# Side-chain edits in a minibinder against a blue-light sensor

## The target and its site

The target is an FAD-dependent blue-light sensor from Sphingomonadales, possibly a single domain of the full protein.

Target sequence: MRADSQEKRCLLKLVSLLYVSRSALLPEAAPEAVKAIVATSRGRNPDACLTGALLFTGEHFAQVLEGSPAAVDDLMARVAKDPRHTEIIIIARKWITVRRFGDWSMAYSGPSQFVSRHVTRLLEDPRSPGQGRSAKWLKDLLWEFAEGPGAT

The starting design is a 94-residue minibinder: QETFPFYLGGEPLAIFIYDPDDLTLRVQNLSDGTWFTVRAQPLSDDDDDDDDDNYEYRVTVDPTNLSPEQRRHLRRLIAFARAFLRFLRRLARQ

The predicted pose of the binder on its target:
């Protein structure tokens, strides 16, 4: 009975939210901070039925989250207060009927100037022509990284 | 061209060398030393279409001896590298 209720909750209408942000981490502090983010997310996201992927480039974070509107909005409230980043922009928030991600993972952590430049452009003008395609491409990349050989 | 390491769990897994002029990504798998190259080429000469699906991604793996486990890992890294080159190519077209 109660397992059915949790299953029905996971089958409810879902949202997919993509945000980007600027890291506030000092370079020397980043490795331990990333480990802590992963540990916290692995402990909390399954209980909230949140799936998705996080990317960290040294300069930027990008994350896609899938779940109920309440679960996504609750996590985003925590994200908004997190001092490890600033300049948080929600790039897309859309209704979905099927999850793309089977779990939550840290899809990528490491320097990438090309990814950082793309994220910088999204942060500077999220409504410019072509940004819908850029958001889709960033989600596609996060998905491929999450399915990659060492996603954690 | 740009060279960068790919990390998981704080340890480097691969080195990527991206050439935007040739649309290639040369990759060294650091777990076994294997090199491979992914190259993006248009499927047709008509490149004025906005459809991003008009590209082929060809993979060339340098000769190496790998265990079955190493081959499975390499296949996953190749799939990831192919997807990453697609992302980089899309960025270059903006």
């Amino acid at each position: 009975m109660r397992a059915d209720s949790q299953e029905k909750r996971c089958l409810l209408k879902l949202v997919s939210l993509l945000y980007v942000s600027r890291s506030a981490l000092l370079p020397e502090a980043a490795p331990e901070a990333v480990k802590a983010i992963v540990a916290t997310s692995r402990g909390r996201n399954p209980d909230a039925c949140l799936t998705g992927a996080l990317l960290f480039t040294g300069e930027h974070f990008a994350q896609v989250l899938e779940g109920s509107p309440a679960a996504v909005d609750d996590l985003m409230a925590r994200v908004a207060k997190d001092p490890r980043h600033t300049e948080i922009i929600i790039i897309a928030r859309k209704w979905i009927t099927v999850r793309r991600f089977g779990d939550w993972s840290m899809a990528y952590s490491g320097p990438s100037q090309f990814v950082s430049r793309h994220v910088t452009r999204l942060l500077e003008d999220p409504r410019s022509p072509g940004q819908g395609r850029s958001a889709k491409w960033l989600k596609d990349l996060l998905w491929e990284f999450a399915e990659g050989p060492g996603a954690t | 061209q740009e060279t960068f390491p790919f990390y998981l769990g704080g340890e480097p897994l691969a080195i990527f060398i991206y050439d935007p002029d040739d649309l290639t990504l040369r990759v060294q798998n650091l777990s076994d030393g294997t090199w491979f190259t992914v190259r993006a080429q248009p499927l047709s000469d008509d490149d004025d279409d906005d459809d991003d699906d008009n590209y082929e991604y060809r993979v060339t793996v340098d000769p190496t001896n790998l265990s079955p486990e190493q081959r499975r890992h390499l296949r996953r890294l190749i799939a990831f590298a192919r997807a990453f080159l697609r992302f980089l190519r899309r960025l270059a077209r903006q």

The site on the target includes a strand from Ser105 to Ser109, the following loop, and a helix bearing Phe114, Val115 and His118. Another helix contributes Trp137, Leu141, Glu144 and Phe145 before opening into a loop around Pro149, and the helical residues Val38 and Arg42 lie near the strand. The binder meets this surface mainly with its first strand and its C-terminal helix.

Every structure and binding outcome described here is a computational prediction, not a measurement. Each variant is compared with the baseline, the best design up to that point.

## Asp52→Leu + Phe84→Glu

Predicted binding is reduced by Asp52→Leu + Phe84→Glu. In the baseline, loop residue Asp52 touches target Trp137, and helical Phe84 sits among target Val115, Leu141 and Phe145. The variant cannot be placed reliably on the target. A charge among hydrophobic side chains is a plausible cause, but the edits are not tested separately. Neither is kept.

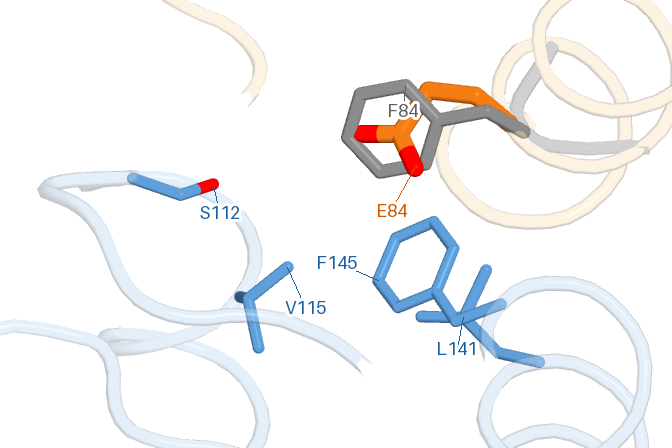
Phe84→Glu, with the variant laid onto the baseline pose, shows the old side chain in gray, the new in orange, and target Ser112, Val115, Leu141 and Phe145 in blue. Only one of the repeated predictions is pictured each time, with dashes for its possible hydrogen bonds; the text follows the consensus of the predictions, so the two can differ.

## Ala79→Arg

Ala79→Arg, in the binder's helix, improves predicted binding. Alanine has no consistent contact with the target, whereas arginine hydrogen-bonds to the backbone of target Glu144 and lies against Glu147. A long, positively charged side chain probably suits this acidic patch at the end of a target helix. The variant becomes the baseline.

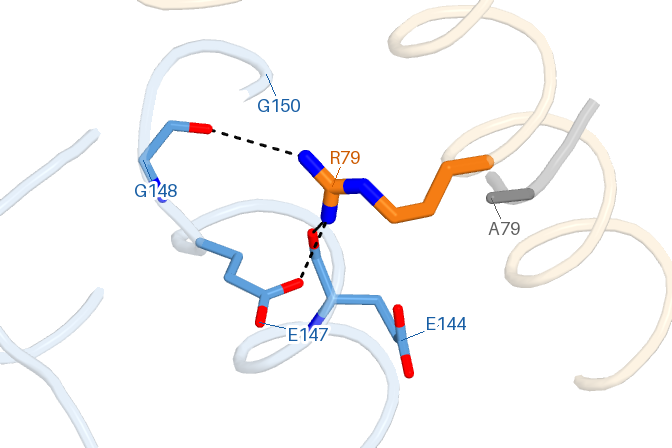
Ala79→Arg beside target Glu144, Glu147, Gly148 and Gly150.

## Tyr7→Arg

With Tyr7→Arg, in the first strand, predicted binding is reduced. Tyrosine rests against target Tyr108, and their backbones share a hydrogen bond. Arginine makes the equivalent contacts with target Ser109 instead, which suggests that the aromatic ring supports a more favorable strand pairing. Tyr7 stays.

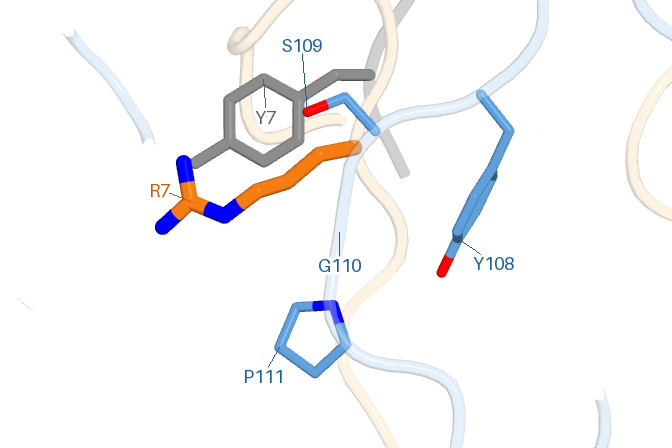
Tyr7→Arg with target Tyr108, Ser109, Gly110 and Pro111.

## Phe4→Met + Gly9→Asn

Together, Phe4→Met + Gly9→Asn greatly improve predicted binding. Met4, in the first strand, touches target Ser112 as phenylalanine does. In the following loop, Asn9 preserves glycine's backbone pairing with target Met106, adds a hydrogen bond to that backbone, and reaches target Val38 and Ser105. Binder Leu8 also gains target Phe145 and Pro149. The strand's end appears better anchored, although this variant cannot divide the credit. Both edits enter the baseline.

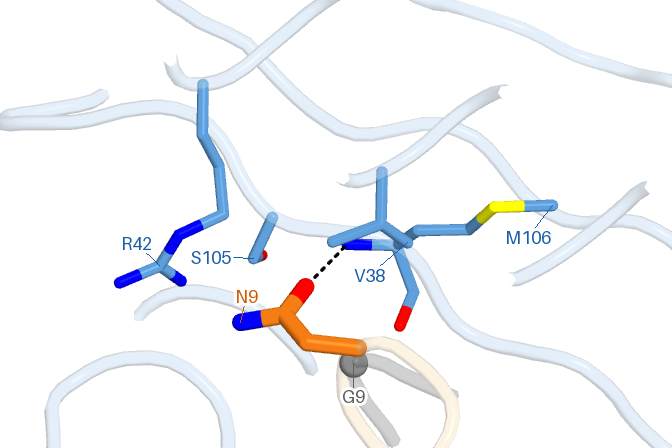
Gly9→Asn among target Val38, Arg42, Ser105 and Met106.

## Leu88→Met

Predicted binding is greatly reduced by the helix edit Leu88→Met. Leucine only grazes target Ser112, Phe114 and Val115, while methionine presses against Phe114 and Val115. Elsewhere, binder Asn9 loses target Val38, and binder Phe80 loses target Glu144. The longer side chain may gain local contact at the expense of the overall fit, and it is not retained.

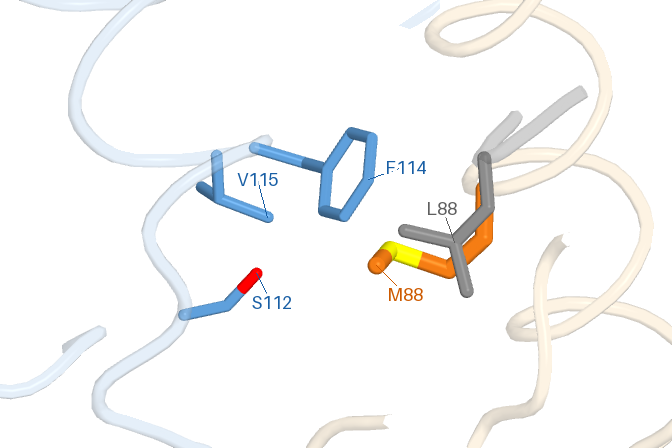
Leu88→Met facing target Ser112, Phe114 and Val115.

## Met4→Arg

Met4→Arg sharply reduces predicted binding. The side chain moves from target Ser112 to Gly110 and Pro111, while binder Asn9 and Phe87 lose target Val38 and His118, respectively. This target loop offers no acidic partner, so it may accommodate nonpolar methionine or phenylalanine more readily than a charge. The baseline keeps Met4.

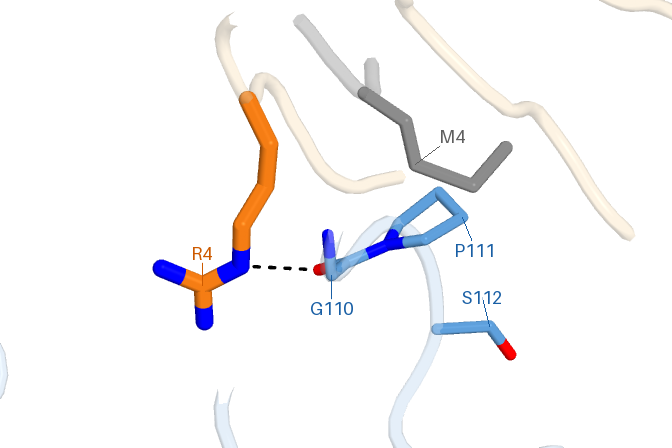
Met4→Arg alongside target Gly110, Pro111 and Ser112.

## Phe6→Ile

The first-strand edit Phe6→Ile leaves predicted binding reduced. Both residues touch target Ser109, so the local contacts do not explain the difference. Binder Leu8 loses target Gly150 and binder Phe80 loses target Glu144, hinting that the ring helps position other interface residues. Phe6 is retained.

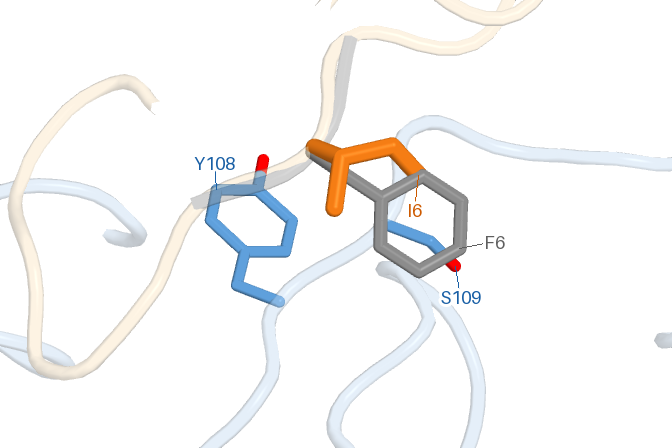
Phe6→Ile next to target Tyr108 and Ser109.

## Glu2→Val

A large reduction in predicted binding follows Glu2→Val. At the start of the first strand, glutamate hydrogen-bonds to target Ser112 and the backbone of Gln113, and also touches Phe114. Valine keeps only the Phe114 contact. The likely cost is the missing carboxylate, a group well suited to the exposed hydrogen-bond donors where a helix begins. The edit is discarded.

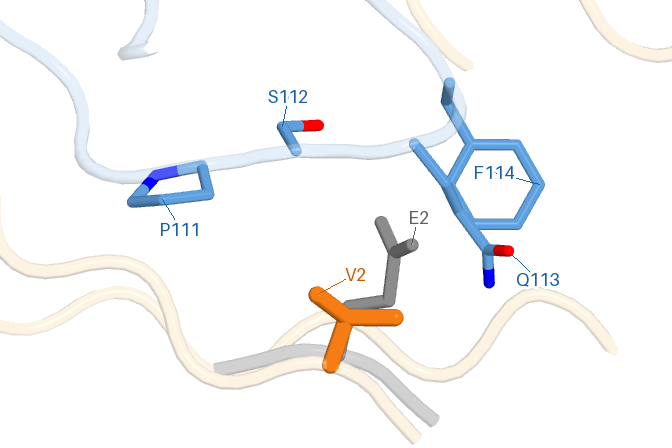
Glu2→Val near target Pro111, Ser112, Gln113 and Phe114.

## Ala83→Pro

With Ala83→Pro, predicted binding is greatly reduced. Either residue touches target Glu144, but binder Leu8, Asn9 and Arg76 lose target Phe145, Val38 and Gly148, respectively. Proline lacks the amide hydrogen needed within a helix, and a resulting distortion could account for such scattered losses. Ala83 remains.

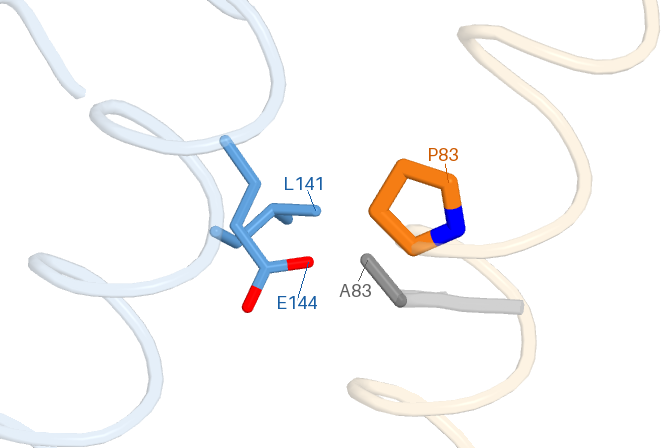
Ala83→Pro opposite target Leu141 and Glu144.

## Leu13→Ile

Leu13→Ile, in the second strand, reduces predicted binding. Leucine lies against target Pro149, which isoleucine scarcely reaches, and binder Leu8 and Arg76 lose target Gly150 and Ala151, respectively. Branching closer to the backbone seems to fit the target's terminal loop less well. The baseline is unchanged.

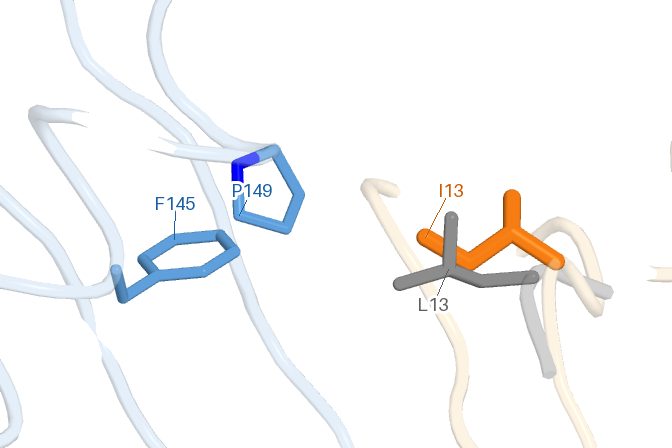
Leu13→Ile with target Phe145 and Pro149.

## Asn9→Gly

Predicted binding is greatly reduced by the reversion Asn9→Gly. The hydrogen bonds to target Met106 disappear, leaving glycine in only glancing contact with target Lys35, Val38 and Met106. Because binder Met4 is still present, this variant isolates a substantial contribution from Asn9, probably through fastening the loop to the target's strand. Asparagine stays.

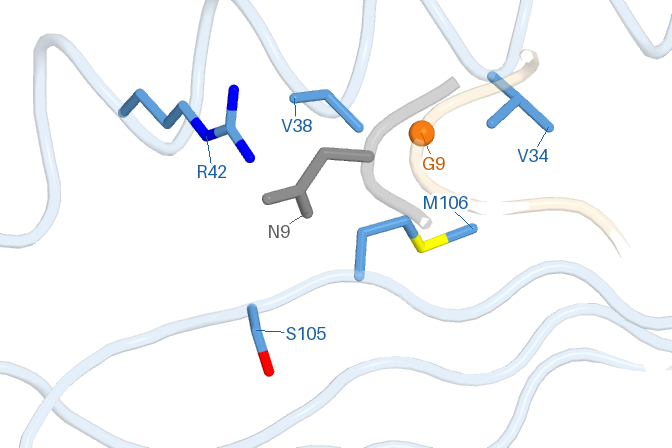
Asn9→Gly amid target Val34, Val38, Arg42, Ser105 and Met106.

## Arg76→Trp

The helix edit Arg76→Trp strongly reduces predicted binding. Arginine lies along target Gly148 and Ala151, whereas tryptophan meets Phe145, Gly148 and Pro149. Meanwhile, binder Leu8 loses target Pro149 and Gly150, and binder Asn9 loses target Val38. The bulky ring may compete for surface that the first strand already uses. It is not carried forward.

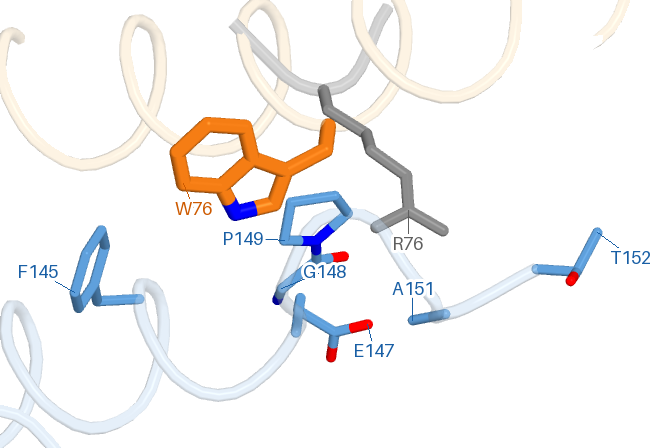
Arg76→Trp beside target Phe145, Glu147, Gly148, Pro149, Ala151 and Thr152.

## Arg79→Lys

After Arg79→Lys, predicted binding is reduced. In this baseline, arginine forms a salt bridge with target Glu144, a residue that lysine only brushes. The backbone hydrogen bond between binder Pro5 and target Gly110 is also lost. Since arginine outperforms both alanine and lysine, its reach and broad guanidinium group probably matter beyond charge alone. Arg79 is kept.

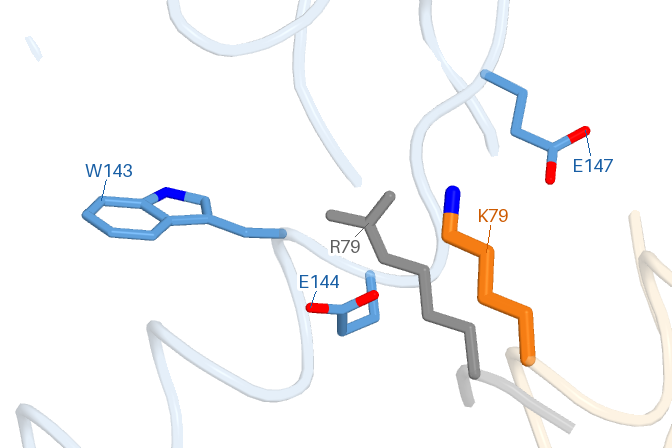
Arg79→Lys near target Trp143, Glu144 and Glu147.

## Asn9→Tyr

Asn9→Tyr greatly reduces predicted binding. Tyrosine hydrogen-bonds to target Arg42 and the backbone of Met106, but gives up asparagine's backbone-to-backbone pairing and its contacts with target Val38 and Ser105. The binder shifts, and its Glu2 exchanges hydrogen bonds with target Ser112 and Gln113 for a salt bridge with Arg117. Tyrosine appears too large where glycine offers too little, and Asn9 remains.

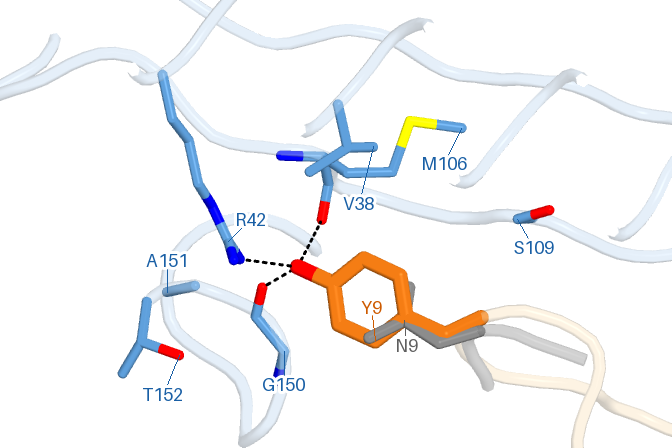
Asn9→Tyr, with the old binder laid onto the new pose, among target Val38, Arg42, Met106, Ser109 and Gly150 to Thr152.

## Phe80→Arg

Predicted binding is improved by the helix edit Phe80→Arg. Phenylalanine touches target Leu141, Glu144, Phe145 and Pro149. Arginine retains only Phe145 but hydrogen-bonds to its backbone, plausibly satisfying an exposed carbonyl at the end of the target helix. The first strand also adjusts: binder Met4 moves from target Ser112 to Gly110 and Pro111, and binder Pro5 switches its hydrogen bond from target Gly110 to Ser109. The edit is adopted.

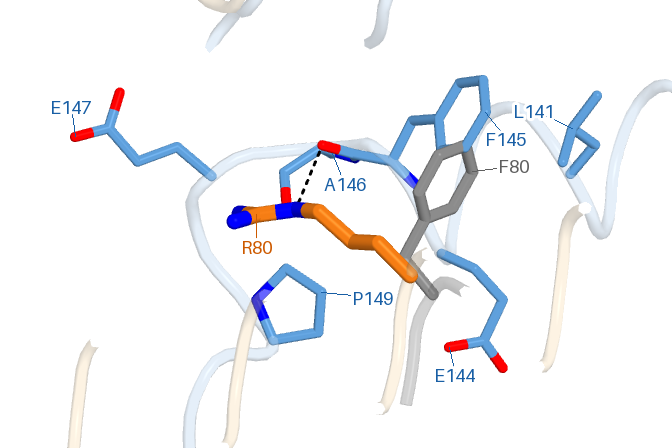
Phe80→Arg with target Leu141, Glu144, Phe145, Ala146, Glu147 and Pro149.

## The resulting design

The best design overall carries Phe4→Met + Gly9→Asn + Ala79→Arg + Phe80→Arg. Its predicted binding is greatly improved over the start, and its interface is modelled with confidence.

Final sequence: QETMPFYLNGEPLAIFIYDPDDLTLRVQNLSDGTWFTVRAQPLSDDDDDDDDDNYEYRVTVDPTNLSPEQRRHLRRLIRRARAFLRFLRRLARQ

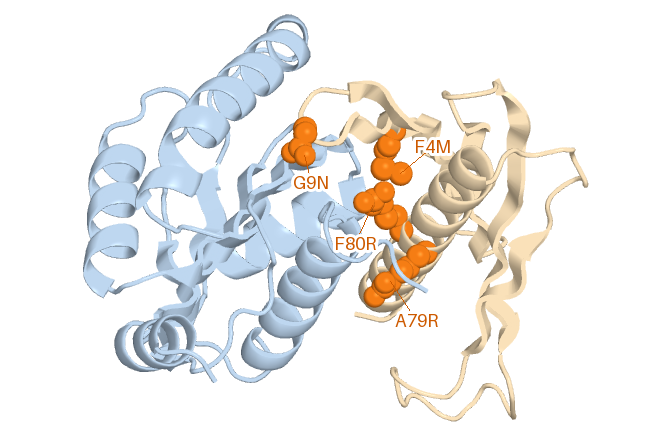
The whole final complex, with the target in pale blue, the binder in pale orange, and side chains that differ from the start as orange spheres.

## What this target wants from a binder

The predictions favor a binder strand that pairs with the target's strand and has a polar anchor at each end. Binder Glu2 supplies a carboxylate for target Ser112 and Gln113, and binder Asn9 a compact amide beside target Met106. Between them, the preferred binder residues are methionine over arginine at position 4 and aromatics at positions 6 and 7.

On the binder's helix, Phe84, Phe87 and Leu91 cover the largely hydrophobic surface formed by target Phe114, Val115, Trp137, Leu141 and Phe145. At its rim, arginines are favored at binder positions 79 and 80, engaging the carboxylate of target Glu144 and the backbone of Phe145.

The predictions disfavor proline at binder position 83, large rings at 9 and 76, glycine at 9, and possibly a charge at 84. Even conservative replacements of binder Leu13, Arg79 and Leu88 reduce predicted binding, so each edit is best judged by its effect on the whole modelled interface.